# Minibinder edits against a Bacteroidota RelE/ParE family toxin

The target was a type II toxin-antitoxin system RelE/ParE family toxin from Bacteroidota, or possibly one domain of it.

Target sequence: MAKEIIWSKRALKDRFQILEYWINRNQSSSFSKKLDLIFLQKIKLLSLYPHIGKKTNFDSIRIKVVNNYLIFYEISETHIYILSIKDGRQNPMEFKNI

Starting binder sequence: MERDVERAERAFVIFLRLFEDVYREYQRDRHVSRSDYVDVFLERTASFLRRYRGNPGLIDFMNRKLARFARRLGLDPAEVVRRALELAREAA

Structure prediction before any mutation:
Amino acid sequence: MAKEIIWSKRALKDRFQILEYWINRNQSSSFSKKLDLIFLQKIKLLSLYPHIGKKTNFDSIRIKVVNNYLIFYEISETHIYILSIKDGRQNPMEFKNI
Amino acid sequence: MERDVERAERAFVIFLRLFEDVYREYQRDRHVSRSDYVDVFLERTASFLRRYRGNPGLIDFMNRKLARFARRLGLDPAEVVRRALELAREAA
Repeated sequence: MAKEIIWSKRALKDRFQILEYWINRNQSSSFSKKLDLIFLQKIKLLSLYPHIGKKTNFDSIRIKVVNNYLIFYEISETHIYILSIKDGRQNPMEFKNI
Repeated sequence: MERDVERAERAFVIFLRLFEDVYREYQRDRHVSRSDYVDVFLERTASFLRRYRGNPGLIDFMNRKLARFARRLGLDPAEVVRRALELAREAA
């Protein structure tokens, strides 16, 4: 019984900002198209296997890791809500001068 | 420089084509409301216009391309261009 995927406005914005970043960096859509296909493939799996993502402190919210991106999603009875996509490398390199 | 302008033009056209592809995907699957899609489309377009607001020739190029793509999406081209420019001016 597949749940329906719904993209929040925030997640849609995050998705396009990520793809724009790679278009600007590479001056090409090639990587952005591949990345977007992977996003869509992994998110489609959530409709069938909602609990394969990592748990969070909120019972209904999980994280699916795709490349270095974190896809936050919420599980309901009938839907999977894609809440946001964050860059998993947001944390700067820790000071390691020890 | 002309090289920087050409890069911006290329990136904008590629961005619009990507947006169009996602729009057609959502029309088939209905995963996103049309109003949410339009809001995000305008916000991202305004971001491009804002970044290059000091270059009238580039802005004119982007407005022409934006109008053409708005027609392909079934949106009012004049309204889309007007709203994108207003959003670009509002971001301070």

All structures and effects on binding described here are computed predictions, and none has been tested experimentally.

## R7->L, A11->F, Y37->H

Carrying R7->L, A11->F and Y37->H, the binder was predicted to attach far less firmly than the starting design. No reliable pose emerged. In the binder's first helix, R7 had rested on target Q27, while A11 had grazed I23, N24 and Q27. A phenyl ring may have crowded that partly polar patch, though the loss could also have come from L7 or from H37 in the second helix. The start remained the working design.

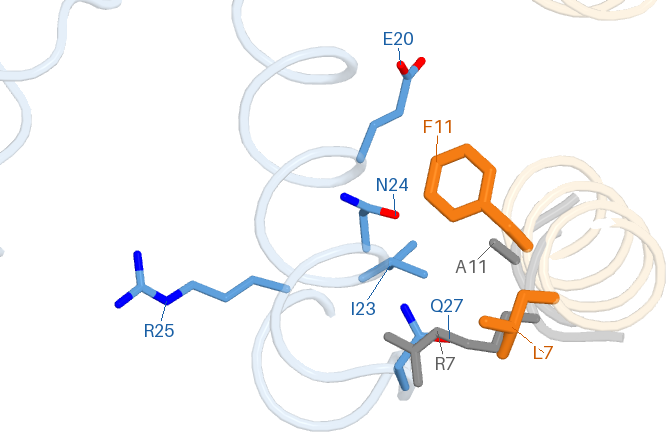
A11->F and R7->L near target I23, N24 and Q27, with old side chains gray, new ones orange and target residues blue. In every panel, a dashed line is a polar contact in that particular model; the discussion ignores those that don't recur across predictions.

## I14->R, H31->S, A91->R

In this model, I14->R, H31->S and A91->R appeared to leave the binder better at binding. Binder R14 kept isoleucine's packing against target I23, S28 and S29 and added a hydrogen bond to the Q27 backbone, as suits a long side chain with a polar tip. In the binder's loop, S31 gave up packing on target I5 but preserved the backbone hydrogen bond with W7. Position 91 had no lasting contact. All three edits entered the working design.

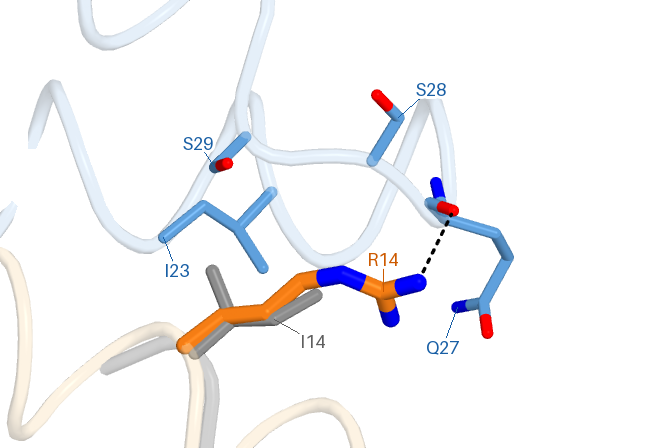
I14->R beside target I23, Q27, S28 and S29.

## R7->T, S31->V, D36->F

Predicted affinity for the R7->T, S31->V, D36->F variant went down sharply, and its placement was uncertain. The edits altered the binder residues touching target Q27, W7 and K9, respectively. Branched valine might have disturbed the loop backbone, or phenylalanine might have been too bulky beside K9. None was kept.

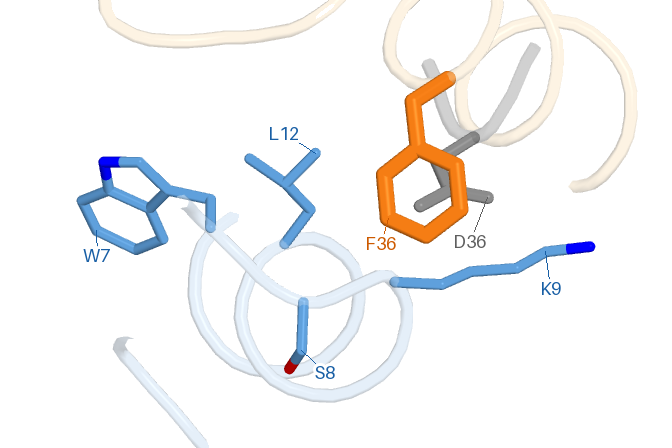
D36->F near target W7, S8, K9 and L12.

## S31->Y, V40->L, R44->S

The S31->Y, V40->L, R44->S variant, modelled with the target, was seemingly a much weaker binder, with no dependable pose. In the second helix, binder V40 had fitted against target L12 and K13, and R44 had formed a salt bridge with E20. Serine cannot make that charge pair, one plausible cause of the decline. The working design stood.

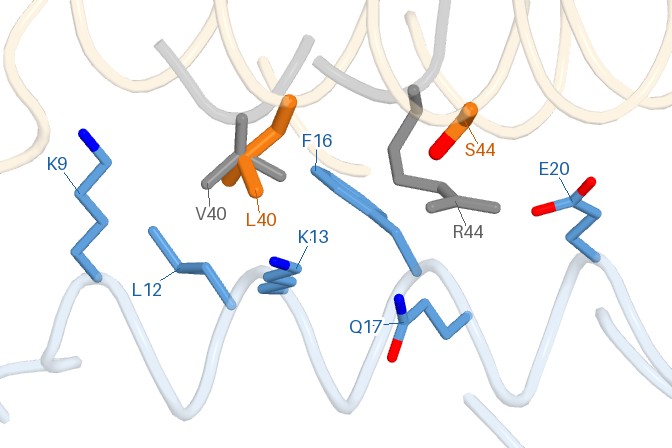
V40->L and R44->S facing target L12, K13, F16, Q17 and E20.

## A11->N, V32->I

With A11->N and V32->I, computed affinity improved. Where alanine had only brushed the target, binder N11 packed against I23 and hydrogen-bonded to Q27, suggesting that a modest amide suited this patch. Loop residue I32 met target W7 and L12 as valine had, perhaps filling the hydrophobic space more fully. Both edits were carried forward.

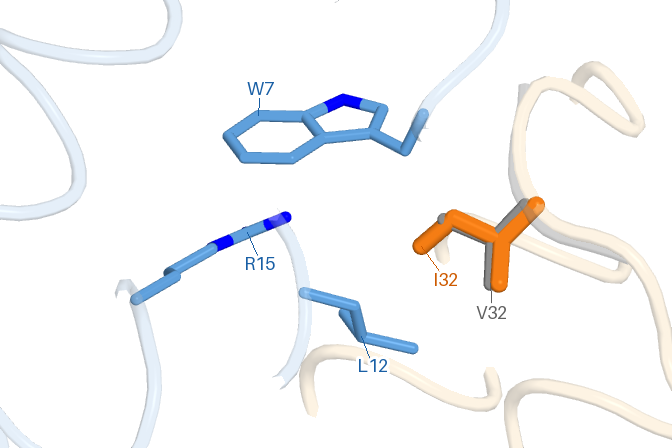
V32->I beside target W7, L12 and R15.

## F19->E, R30->Y, F48->Y

Carrying F19->E, R30->Y and F48->Y, the binder was expected to attach far less firmly, and it could not be placed reliably. Binder R30 and F48 had made little or no contact, whereas F19 had lain against target F16. Putting a charge against that aromatic ring seemed the likeliest problem. The edits were dropped.

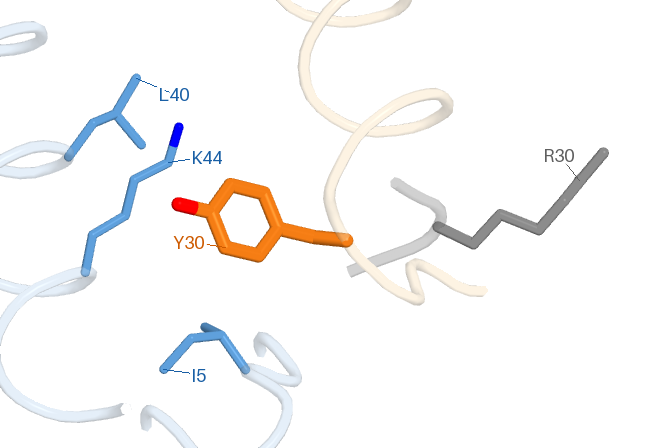
R30->Y near target I5, L40 and K44, with the variant laid onto the earlier design's pose.

## N11->E, F19->Y, I32->T

In this model, N11->E, F19->Y and I32->T left the binder much worse at binding. Binder E11 lost the hydrogen bond to target Q27 and most contact with I23. The smaller, more polar T32 only skimmed target W7 and L12, while Y19 still reached F16. The loosening at 11 and 32 probably mattered, and the variant was set aside.

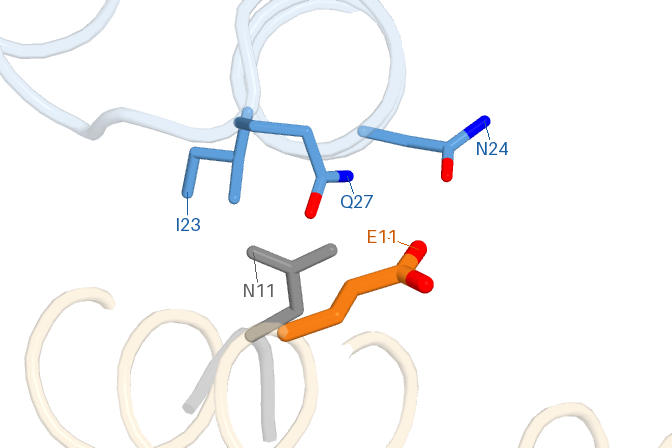
N11->E beside target I23, N24 and Q27.

## R14->L, F15->L, M62->L

Predicted affinity for the R14->L, F15->L, M62->L variant stayed about the same. Binder L14 retained packing on target I23, S28 and S29 without the bond to the Q27 backbone, although binder R10 gained a hydrogen bond to Q27. L15 lay against target E20 as phenylalanine had, and position 62 stayed off the interface. Arginine thus seemed replaceable at 14 if the packing survived. The working design was unchanged.

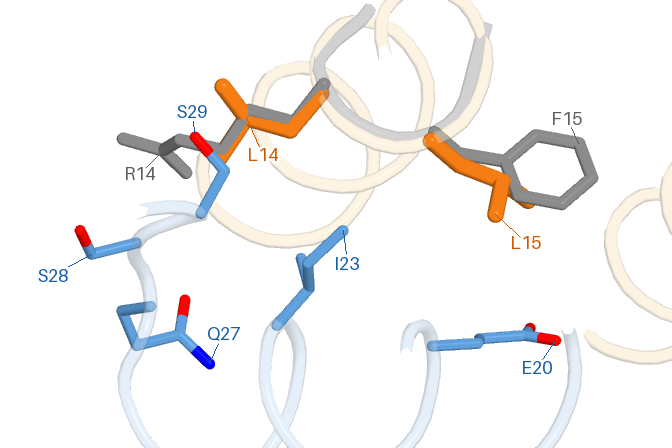
R14->L and F15->L near target E20, I23, Q27, S28 and S29.

## E25->N, D36->M, R44->K

The modelled E25->N, D36->M, R44->K variant was seemingly a far weaker binder. Neutral N25, in the first helix, lost both the salt bridge with target R15 and the packing on L40. Binder K44 still paired with target E20 but no longer packed on it or Q17. M36 spread across target S8, K9 and L12, yet that extra contact apparently did not offset the losses. Nothing was retained.

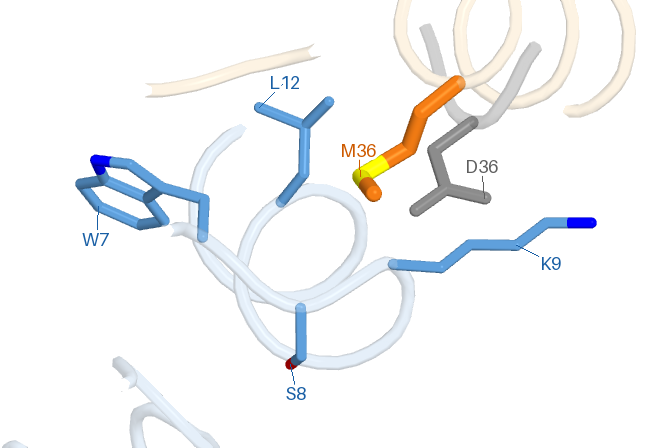
D36->M beside target W7, S8, K9 and L12.

## L18->N, V22->T, S31->Y

With L18->N, V22->T and S31->Y, computed affinity worsened greatly, and no trustworthy pose was found. Binder L18 had covered target L19 and I23, and V22 had touched F16. Polar replacements plausibly suited this hydrophobic face poorly, although Y31 had also appeared in an earlier variant that lacked a clear pose. The edits were discarded.

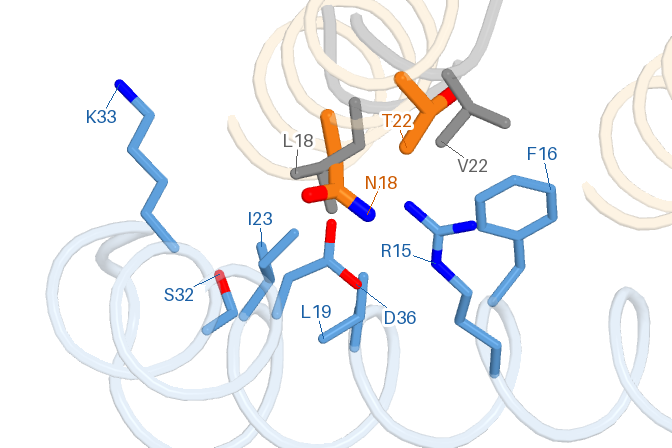
L18->N and V22->T facing target R15, F16, L19 and I23.

## E2->R, F41->L, E43->D

Carrying E2->R, F41->L and E43->D, the binder was predicted to attach more firmly. The shorter D43 preserved the packing and salt bridge with target K13, and positions 2 and 41 made no sustained contact. Binder R44 moved close to the like-charged K13, which would normally be unfavorable, so the contacts did not explain the gain. All three edits joined the working design.

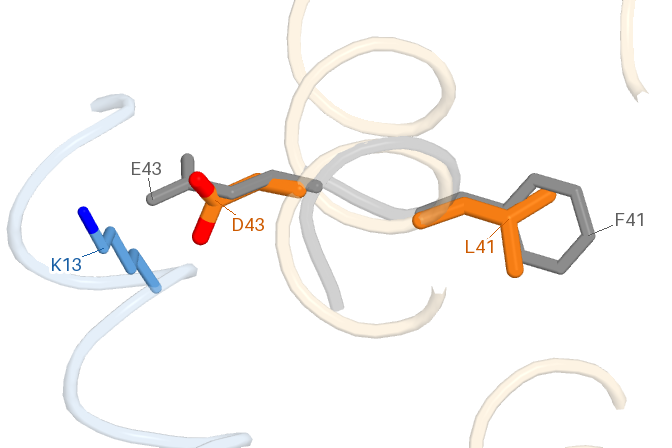
E43->D and F41->L, shown with target K13.

## E9->Q, D21->L, F48->N

In this model, E9->Q, D21->L and F48->N left the binder about as good at binding as before. Binder N48, in the second helix, hydrogen-bonded to target E20, which phenylalanine had only grazed. Binder R44 moved away from target K13 but stopped packing on E20, so gains and losses may have cancelled. Positions 9 and 21 had little or no contact. The edits were not adopted.

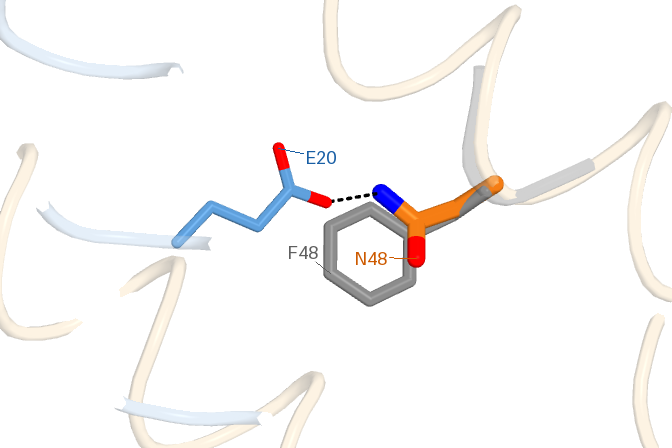
F48->N beside target E20.

## F15->L, D36->A, F48->N

Predicted affinity for the F15->L, D36->A, F48->N variant went up. Binder L15 packed on target E20, N48 hydrogen-bonded to it, and R44 shifted as in the preceding variant. A36 kept the contact with target K9, where aspartate had formed no salt bridge. Since L15 and N48 had each appeared in variants with little predicted change, the small, helix-favoring alanine was a plausible contributor, though it was never tested alone. This became the working design.

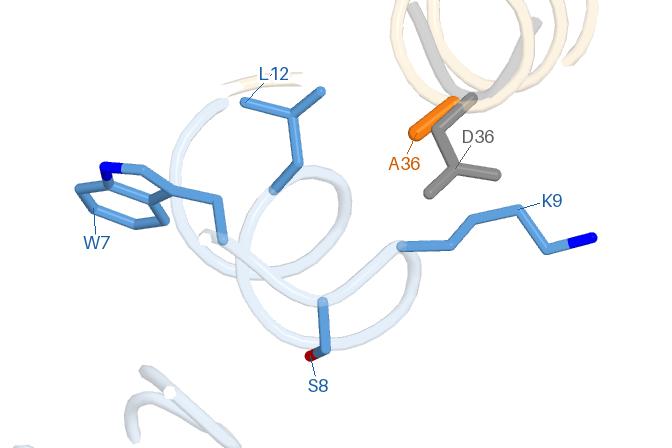
D36->A near target W7, S8, K9 and L12.

## V40->Y, R44->H

The modelled V40->Y, R44->H variant was seemingly a much weaker binder and had no convincing pose. Binder V40 had nestled among target L12, K13 and F16, where tyrosine was probably too large. Histidine, shorter than arginine and mostly neutral, was unlikely to sustain the salt bridge with target E20. Neither edit was kept.

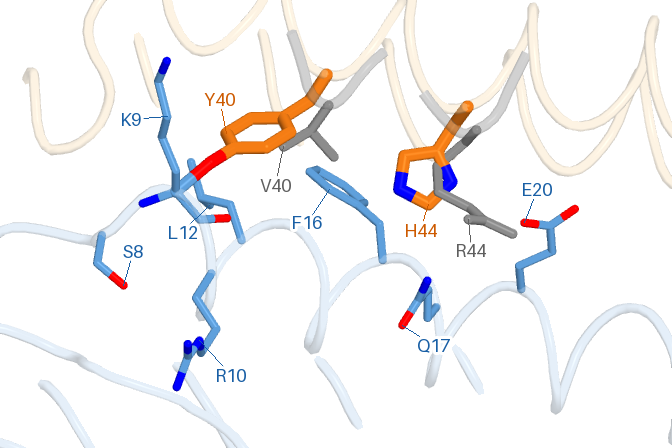
V40->Y and R44->H facing target K9, L12, F16, Q17 and E20.

## R7->Y, R14->S, F19->I

With R7->Y, R14->S and F19->I, computed affinity worsened. Binder Y7 and I19 still touched target Q27 and F16, respectively, but S14 reached only I23, losing S28, S29 and the Q27 backbone. The salt bridges from binder E25 to target R15 and from D43 to K13 also disappeared. Given the earlier tolerance of leucine, serine may simply have been too short. The working design stood.

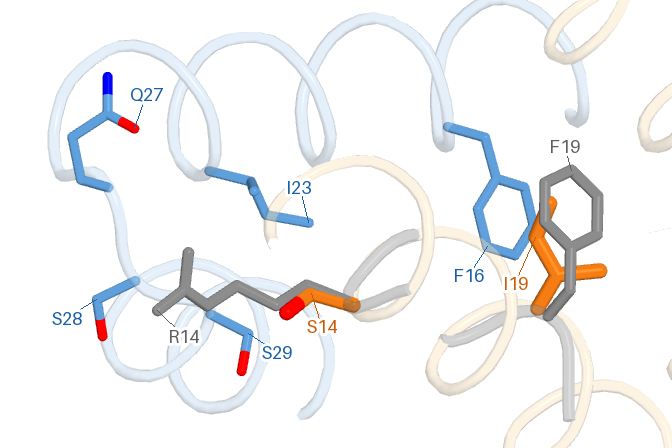
R14->S and F19->I near target F16, I23, Q27, S28 and S29.

## D21->W, V22->Q, E25->D

Carrying D21->W, V22->Q and E25->D, the binder was expected to attach less firmly. Binder W21 gained packing on target L37, and Q22 hydrogen-bonded to R15 while staying against F16. However, D25 lost the salt bridge with target R15 and scarcely reached L40, suggesting that this position needed glutamate's length as well as its charge. The variant was dropped.

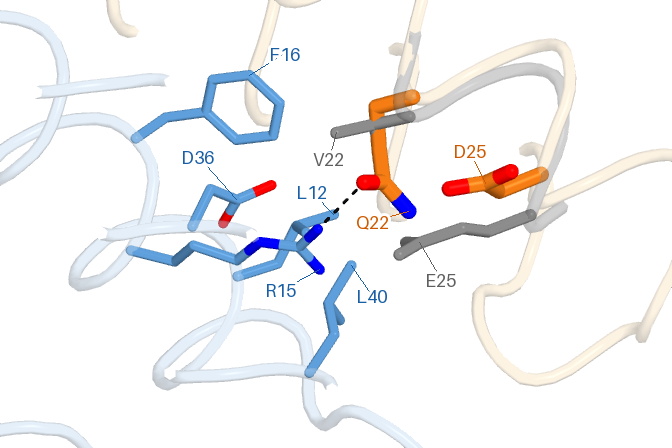
V22->Q and E25->D near target R15, F16 and L40.

## L18->Y, F19->L, S31->R

In this model, L18->Y, F19->L and S31->R left the binder far worse at binding. Binder Y18 extended its contacts to target F16, S29 and K33, and L19 stayed on F16. But R31 lost the backbone hydrogen bond with target W7, and binder N11 slipped off I23. The bulky tyrosine or the altered loop may have shifted the fit. None of the edits was retained.

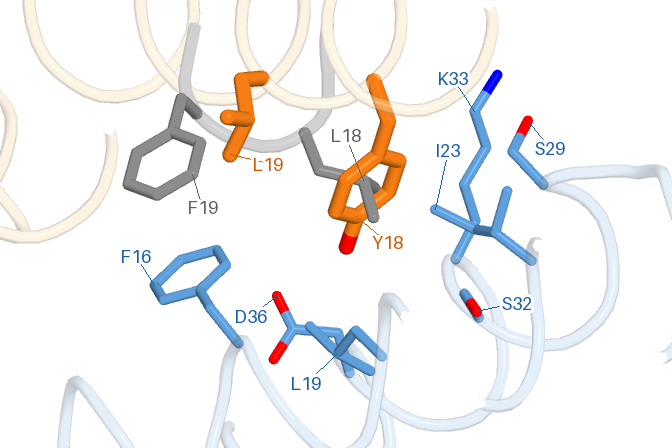
L18->Y and F19->L facing target F16, L19, I23, S29 and K33.

## V22->A, Y37->N

Predicted affinity for the V22->A, Y37->N variant went down steeply. Binder A22 still touched target F16, and position 37 remained marginal to the interface. Yet binder S31 and I32 lost their hold on target W7, and E25 left L40. The larger original side chains may have supported the intervening loop. The working design was kept.

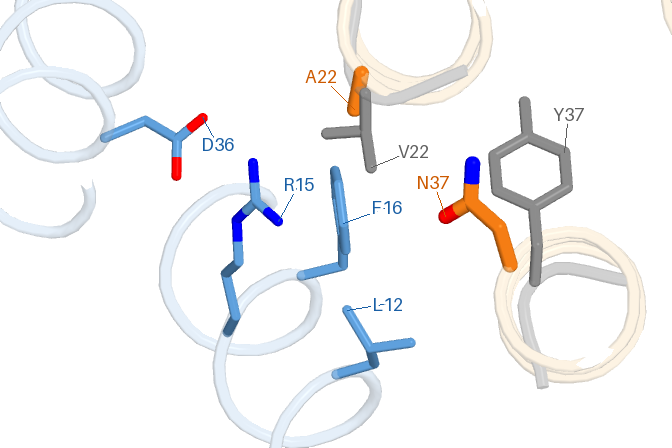
V22->A and Y37->N near target L12, R15 and F16.

## The final design and what the target favors

The best design overall was the one completed by F15->L, D36->A and F48->N. It also carried E2->R, A11->N, I14->R, H31->S, V32->I, F41->L, E43->D and A91->R. It was predicted to bind far better than the start, with a confidently modelled interface.

Final binder sequence: MRRDVERAERNFVRLLRLFEDVYREYQRDRSISRSAYVDVLLDRTASNLRRYRGNPGLIDFMNRKLARFARRLGLDPAEVVRRALELARERA

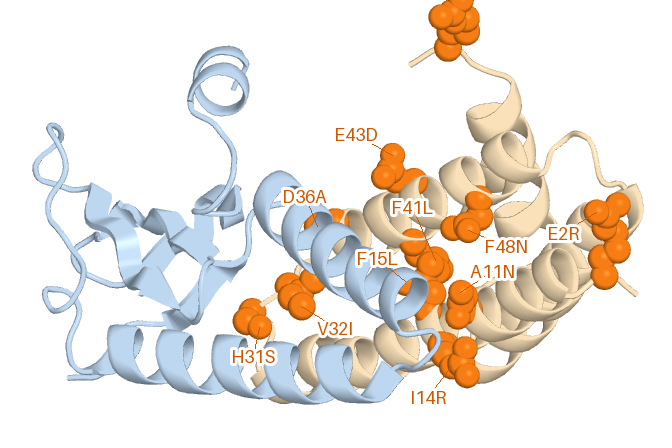
The final complex, with the target pale blue, the binder pale orange and side chains that differ from the start as orange spheres.

Because edits always came in groups, preferences at single positions remain inferences. The predictions favored a hydrophobic center, with binder L18 on target L19 and I23, F19 and V22 on F16, and a compact V40 among L12, K13 and F16. In the loop they favored S31, its backbone bonded to target W7, and I32 against W7 and L12.

Around that center they favored complementary charges: binder E25 with target R15, D39 with K9, D43 with K13 and R44 with E20. Target E20 also accepted packing from L15 and a hydrogen bond from N48. Near target I23 to S29, the preferred binder residues were R7, an amide at 11 and a side chain at 14 large enough to reach S28 and S29. Beside target K9, alanine sufficed at 36.

The predictions argued against polar or charged residues in the hydrophobic center, bulky ones at 18, 36 or 40, shorter ones at 25 or 44, and changes that pulled the binder's loop away from target W7.